# Fitting an antibody to a helical DUF465 protein

The target is a small DUF465 domain-containing protein from the bacterial family Polyangiaceae. Its binding site is mostly helical, mixing hydrophobic side chains with charged ones.

Target sequence: MKQQVVSRALEAMAPQERLNLAEARHRECEARLRELGRRTYMTPAEQVEAADLKKKKLLAKDEITSLRRNLT

The starting binder, an antibody Fv: VH: QVQLVQSGAEVKKPGASVKVSCKASGYPFTELYIHWVRQAPGQGLEWMGWIKPEDGETNYTQMFQGRVTMTRDTSISTAYMEVSRLRSDDTAVYYCARGLGPLGLVSTLDVWGKGTTVTVSS VL: QSALTQPPSASGSPGQSVTISCTGTSSDIGGYDYVSWYQQHPGKAPKLMIYEVSRRESGVPDRFSGSKSGNTASLTVSGLQAEDEADYYCSSRADNPRLVFGGGTKLTVL

Predicted structure:
């Protein structure tokens, strides 16, 4: 339900705004992963967070690629 | 276009409460955090806290812990900020602003409401 | 409080360059690349100018630039114009993740 509602709102946005949001998501995921990677030791919760961030980063990258292909 | 529309000016007496609204449009409300920032007359910007609209999680600056409550209603894409036990030094313009990062880790406030003036006078 | 330190004022003549500093700690500016700069004209809401240290917001002239070194961020405004006269605030992500602002700098164009 939440994901479906968010997806429809994203599709209703102006294409440039969709791209800006996807790029912001990708950069934020990268930055948090970098912060976690500076740690000598990650807790189990941080390991789960890192895995989730890697997935979110990949999804954001795919969306960026798709949006750039369609923008002129 | 992305907009944040705030409720109108308020005049309050010391000891009262005020609740300011911030209606978002033009983007998926639950994807990005809403921050509240205030500015007393002639003073600088003061961060009050954020709310994550998806689940209602909040993070308040220590000075406002116990006096501020941030809430939201996702069905109408609206965030709220309430300050209780008002004092004369709570007189300020209160802004809502959108945080650019979906994880709440980015300090970028890219869209701002026009502000709500709250005056606290005896 | 963990406010960022800015000079209270700065000035320059039209066409000149001015640099505004913003000094924090390793728990904010030094620890994260999430520094932003906001311009505020009297009676108006703040406007985002620079984010992520050095990225310009859409519609912001390239004469506005940002950088950081260690715990200090800088906003440089080159080719000063009369409309640049305003208050400027830096902000940074901090731990927990919180946001902190500088005290503001009043930029006067002489």

All structures and binding effects here are computed predictions, with no experimental measurements behind them. H: and L: mark the antibody's heavy and light chains, each numbered sequentially, and residue numbers without a prefix belong to the target. Each candidate is built on, and compared with, the best design so far, called the working design.

## The heavy chain's CDR-H3 loop

The first candidate combines H:Leu103 to Phe with H:Thr108 to Ile and is predicted to destabilize the complex severely. The leucine rests against Glu28 and Cys29, with a backbone hydrogen bond to Glu28, while the threonine has no consistent target contact. The variant cannot be placed reliably on the target. A bulky ring may fit poorly here, but either substitution could be responsible.

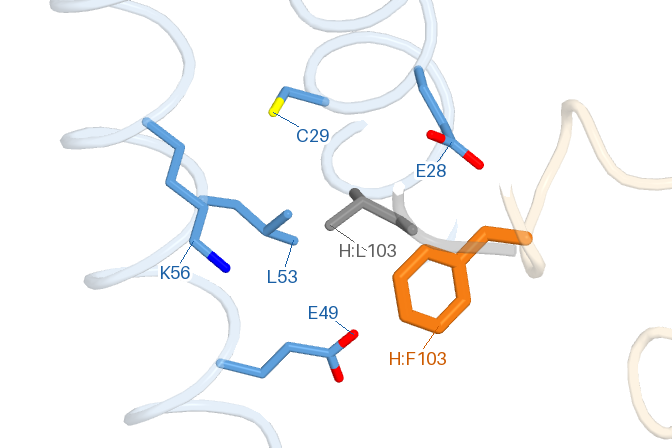
H:Leu103 to Phe is overlaid on the earlier pose, with the old side chain gray, the new one orange, and target residues including Glu28, Cys29 and Leu53 blue. Here and below, any dashes link polar atoms that lie close in one sampled model; the text follows the consensus of the predictions, so the two can differ.

Next door, H:Pro102 to Phe is predicted to be beneficial. Phenylalanine keeps proline's contact with Arg25 and adds a backbone hydrogen bond to Glu28, plausibly because it has the amide hydrogen that proline lacks. In exchange, H:Gly104 and H:Leu105 lose their backbone bonds to Glu28, and H:Leu103 leaves Cys29. This becomes the working design.

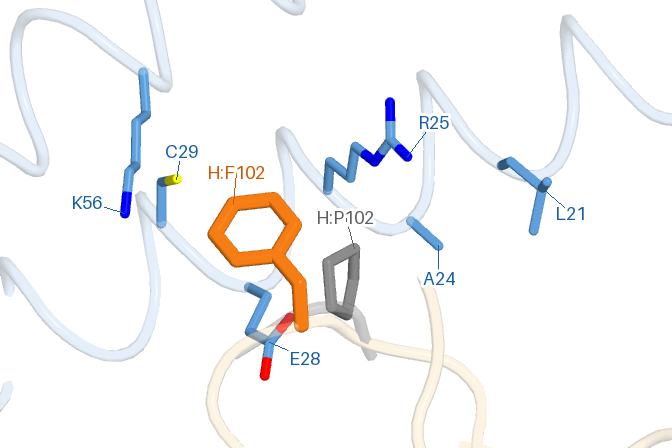
H:Pro102 to Phe is shown with Arg25, Glu28, Cys29 and Lys56.

## The flanking loops, CDR-L2 and CDR-H1

L:Arg55 to Pro is predicted to be strongly deleterious. This CDR-L2 arginine lies against the target's Arg27 despite their shared positive charge. With proline, no dependable binding arrangement emerges, perhaps because its short ring cannot replace that contact.

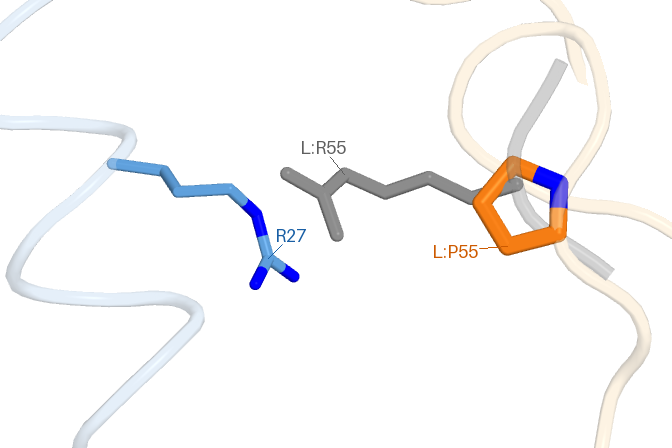
L:Arg55 to Pro appears beside Arg27.

Together, H:Glu31 to Leu and L:Leu99 to Val are predicted to stabilize the complex. In CDR-H1, glutamate's salt bridge to Arg25 gives way to glancing contacts with Leu10, Leu21 and Arg25. The CDR-L3 position has no steady target contact before or after. Leucine may suit this partly hydrophobic patch, though neither substitution is tested alone. Both join the working design.

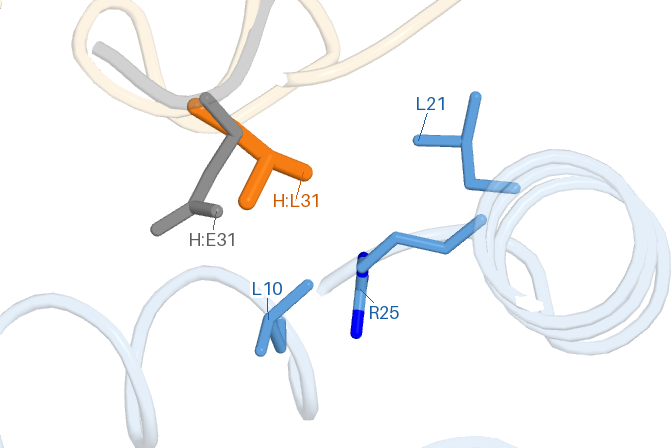
H:Glu31 to Leu is shown among Leu10, Leu21 and Arg25.

Also in CDR-H1, H:Tyr27 to Ile is predicted to destabilize the complex greatly. The tyrosine leans on Met13 in a target loop, and the variant's position on the target is uncertain. Aromatic rings often pair well with methionine, an interaction isoleucine may fail to reproduce.

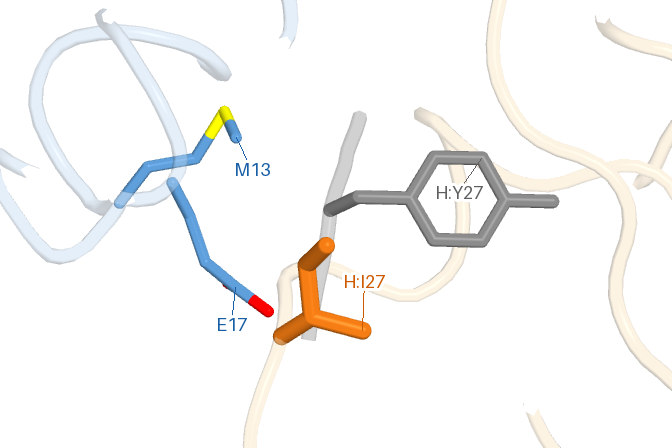
H:Tyr27 to Ile is drawn with Met13 and Glu17.

## Along the central helix

A deleterious effect is predicted for H:Leu100 to Met with H:Val106 to His, both in CDR-H3. Methionine preserves the contact with Ala24, but histidine only grazes Glu28, where valine sits against it. H:Leu103 also loses contact with Arg32, suggesting a looser fit across the loop.

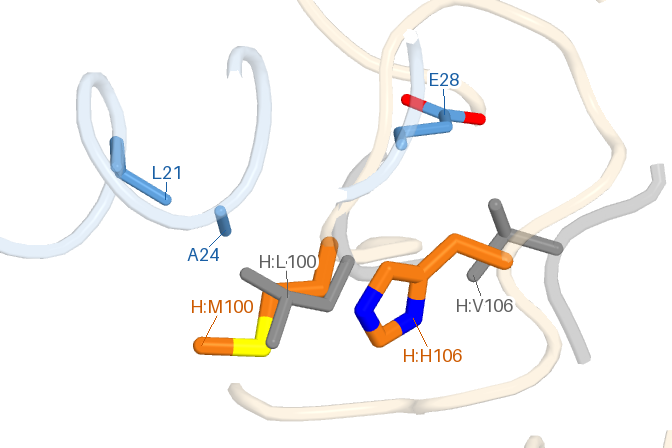
H:Leu100 to Met and H:Val106 to His appear with Leu21, Ala24 and Glu28.

Pairing H:Phe102 to Glu with H:Leu103 to Glu is predicted to be highly deleterious. In the working design, the phenylalanine touches Arg25, Glu28, Cys29 and Lys56, while the leucine touches Glu28, Arg32 and Leu53. The variant yields no trustworthy model of the complex. Although positive charges are nearby, the glutamates probably sacrifice nonpolar packing and repel Glu28.

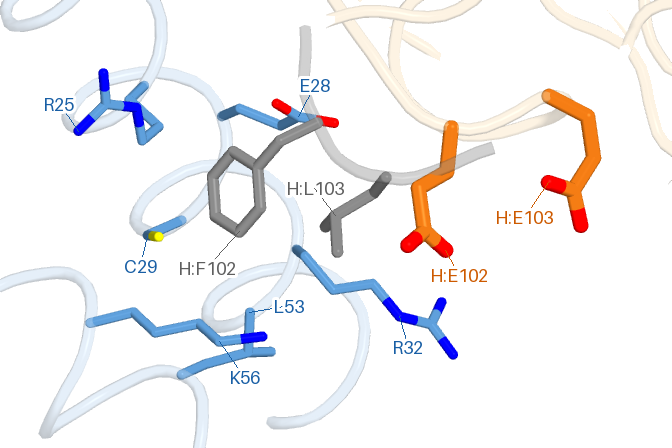
H:Phe102 to Glu and H:Leu103 to Glu are overlaid on the earlier pose near Arg25, Glu28, Arg32 and Lys56.

H:Leu32 to Glu plus H:Leu103 to Gly is predicted to destabilize the complex sharply. H:Leu32, in CDR-H1, normally meets Leu21, so this candidate puts a charge at a hydrophobic contact and removes the side chain that reaches Arg32 and Leu53. Its binding geometry is unresolved, and either change could explain the loss.

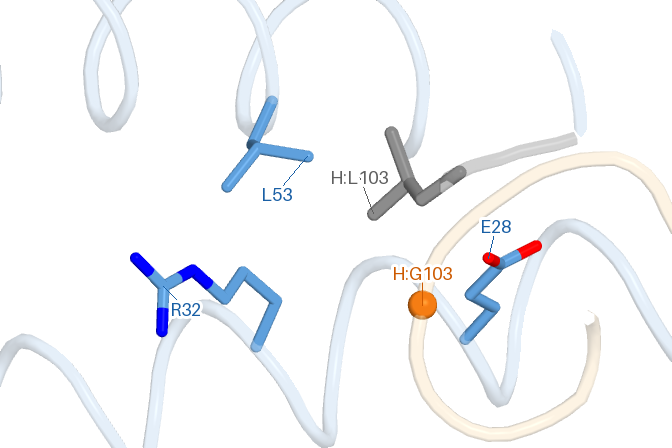
H:Leu103 to Gly is laid onto the earlier pose with Glu28, Arg32 and Leu53.

In the light chain framework, L:Tyr51 to Arg is predicted to be deleterious. Tyrosine only brushes Arg27. Arginine gains a hydrogen bond to Asn20 but brings another positive charge close to Arg27, and that repulsion may outweigh the new bond.

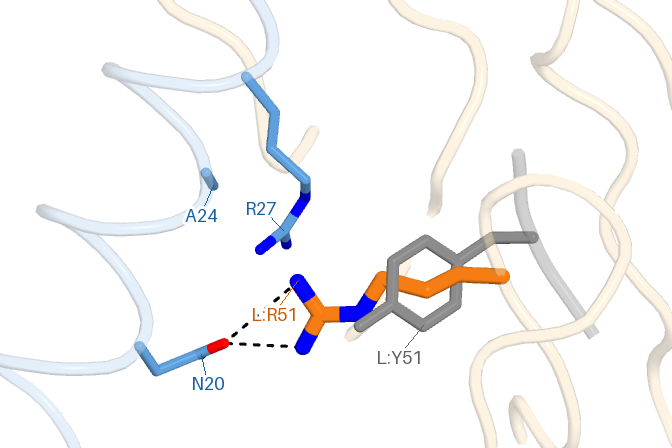
L:Tyr51 to Arg is shown with Asn20, Ala24 and Arg27.

For H:Phe102 to Trp with H:Leu103 to Phe, the prediction is a large destabilization. Both backbone hydrogen bonds to Glu28 survive, and the new phenylalanine keeps leucine's partners. Tryptophan, however, packs only against Arg25, giving up the packing with Glu28, Cys29 and Lys56. The larger rings may simply fit less well together.

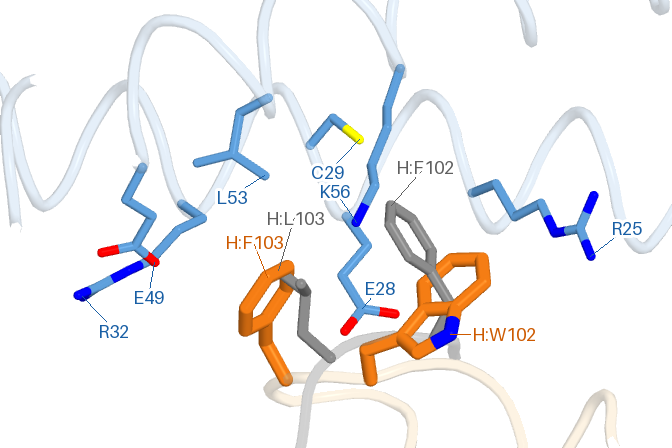
H:Phe102 to Trp and H:Leu103 to Phe appear with Arg25, Glu28, Cys29, Arg32, Leu53 and Lys56.

## The light chain's edge and the heavy chain's leucines

Combining L:Tyr34 to Ser with L:Arg55 to Ile is predicted to be severely deleterious. In CDR-L1, the small serine loses tyrosine's contact with Ala31. Isoleucine still touches Arg27 and removes the like-charge pairing. The missing ring is therefore a plausible cause, but the two effects cannot be separated.

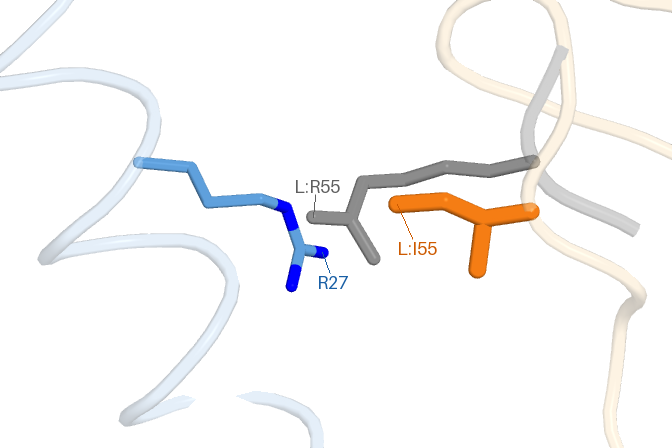
L:Arg55 to Ile is drawn next to Arg27.

In CDR-L3, L:Arg93 to Asn is predicted to destabilize the complex heavily. The arginine forms a salt bridge with Glu35 while sitting near Arg32, whereas asparagine makes no lasting contact. L:Tyr32 also loses its hold on Glu35, and the negative L:Asp95 ends up near that glutamate. The arginine seems to provide both an anchor and local charge balance.

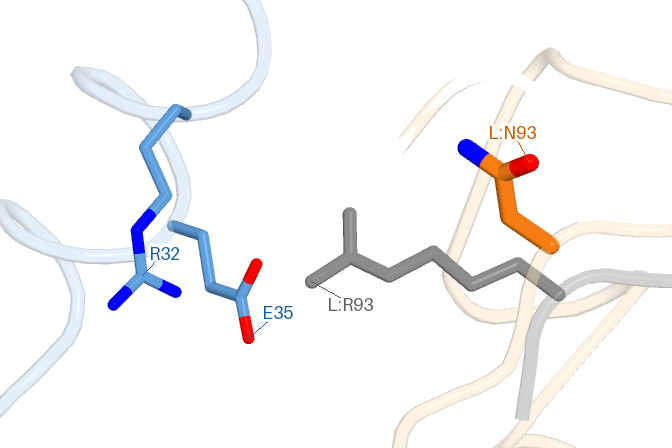
L:Arg93 to Asn is shown with Arg32 and Glu35.

H:Leu32 to Lys with H:Leu103 to His is predicted to be strongly deleterious. Polar side chains replace the leucines that meet Leu21 and Leu53, respectively, and no convincing bound structure results. This fits a preference for hydrophobic residues at one or both positions.

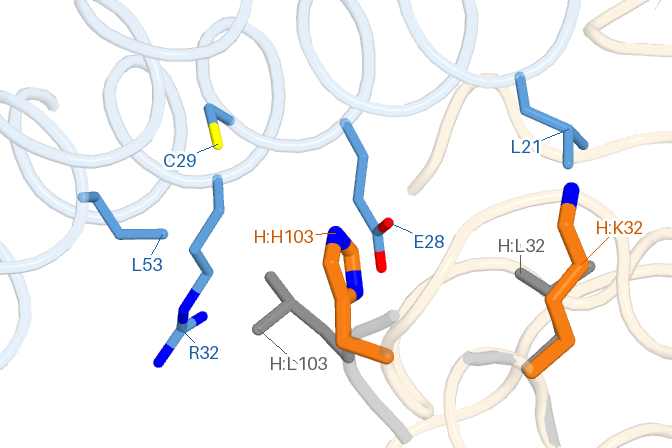
H:Leu32 to Lys and H:Leu103 to His are overlaid on the earlier pose with Leu21, Glu28, Arg32 and Leu53.

On its own, L:Arg55 to Asn is predicted to destabilize the complex greatly. The shorter, neutral side chain no longer holds contact with Arg27. Whatever repulsion arginine suffers there, its packing or its role in shaping the loop apparently matters more.

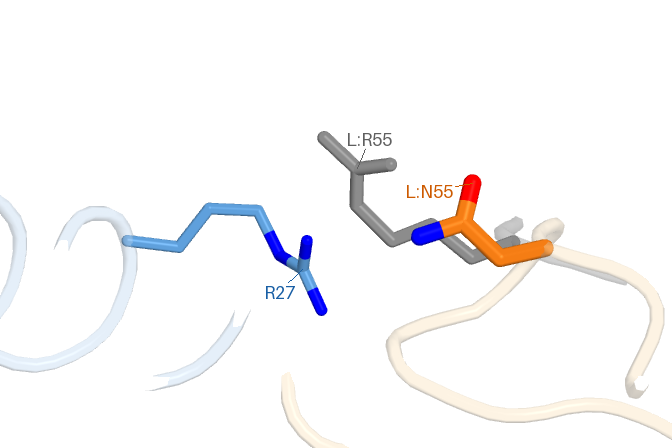
L:Arg55 to Asn appears alongside Arg27.

L:Arg93 to Lys is predicted to be highly deleterious. Lysine keeps the charge yet loses the salt bridge to Glu35. Elsewhere, H:Leu100 parts from Ala24 and H:Leu103 from Arg32 and Leu53, although H:Leu105 regains its backbone bond to Glu28. Arginine's longer reach and flat hydrogen-bonding tip probably matter beyond charge alone.

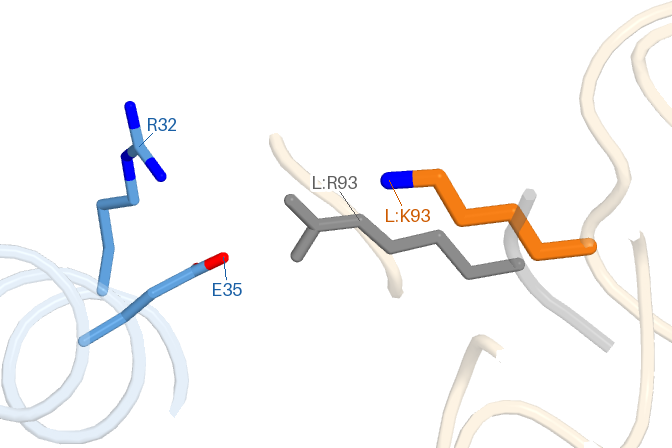
L:Arg93 to Lys is drawn with Arg32 and Glu35.

## The interface as a whole

The best design carries H:Glu31 to Leu, H:Pro102 to Phe and L:Leu99 to Val. Together they are predicted to stabilize the complex greatly relative to the start, with moderate confidence in the modelled interface.

Final sequence: VH: QVQLVQSGAEVKKPGASVKVSCKASGYPFTLLYIHWVRQAPGQGLEWMGWIKPEDGETNYTQMFQGRVTMTRDTSISTAYMEVSRLRSDDTAVYYCARGLGFLGLVSTLDVWGKGTTVTVSS VL: QSALTQPPSASGSPGQSVTISCTGTSSDIGGYDYVSWYQQHPGKAPKLMIYEVSRRESGVPDRFSGSKSGNTASLTVSGLQAEDEADYYCSSRADNPRVVFGGGTKLTVL

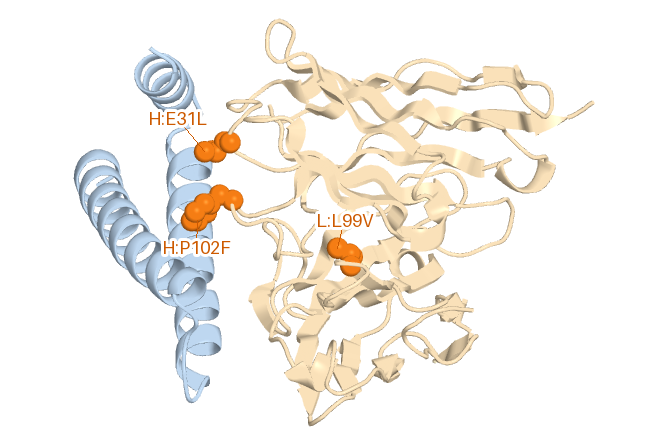
The final complex shows the target in pale blue and the binder in pale orange, with substituted side chains as orange spheres.

The predictions favor a hydrophobic CDR-H3 that offers its backbone to Glu28. H:Phe102 is the only gain traced to a single substitution. Beside it, leucine looks the safest choice at H:103, though every replacement comes with a second change. In CDR-H1, the favored pattern is aromatic H:Tyr27 against Met13, nonpolar H:Leu32 against Leu21, and possibly leucine at H:31.

On the light chain, the models prefer arginine specifically at L:93, facing Glu35, and at L:55, facing Arg27, with tyrosine kept at L:51 and probably L:34. They argue against putting charges on the heavy chain's hydrophobic contacts, enlarging H:102 and H:103 together, adding positive charge near Arg27, or removing an arginine merely because it sits near another.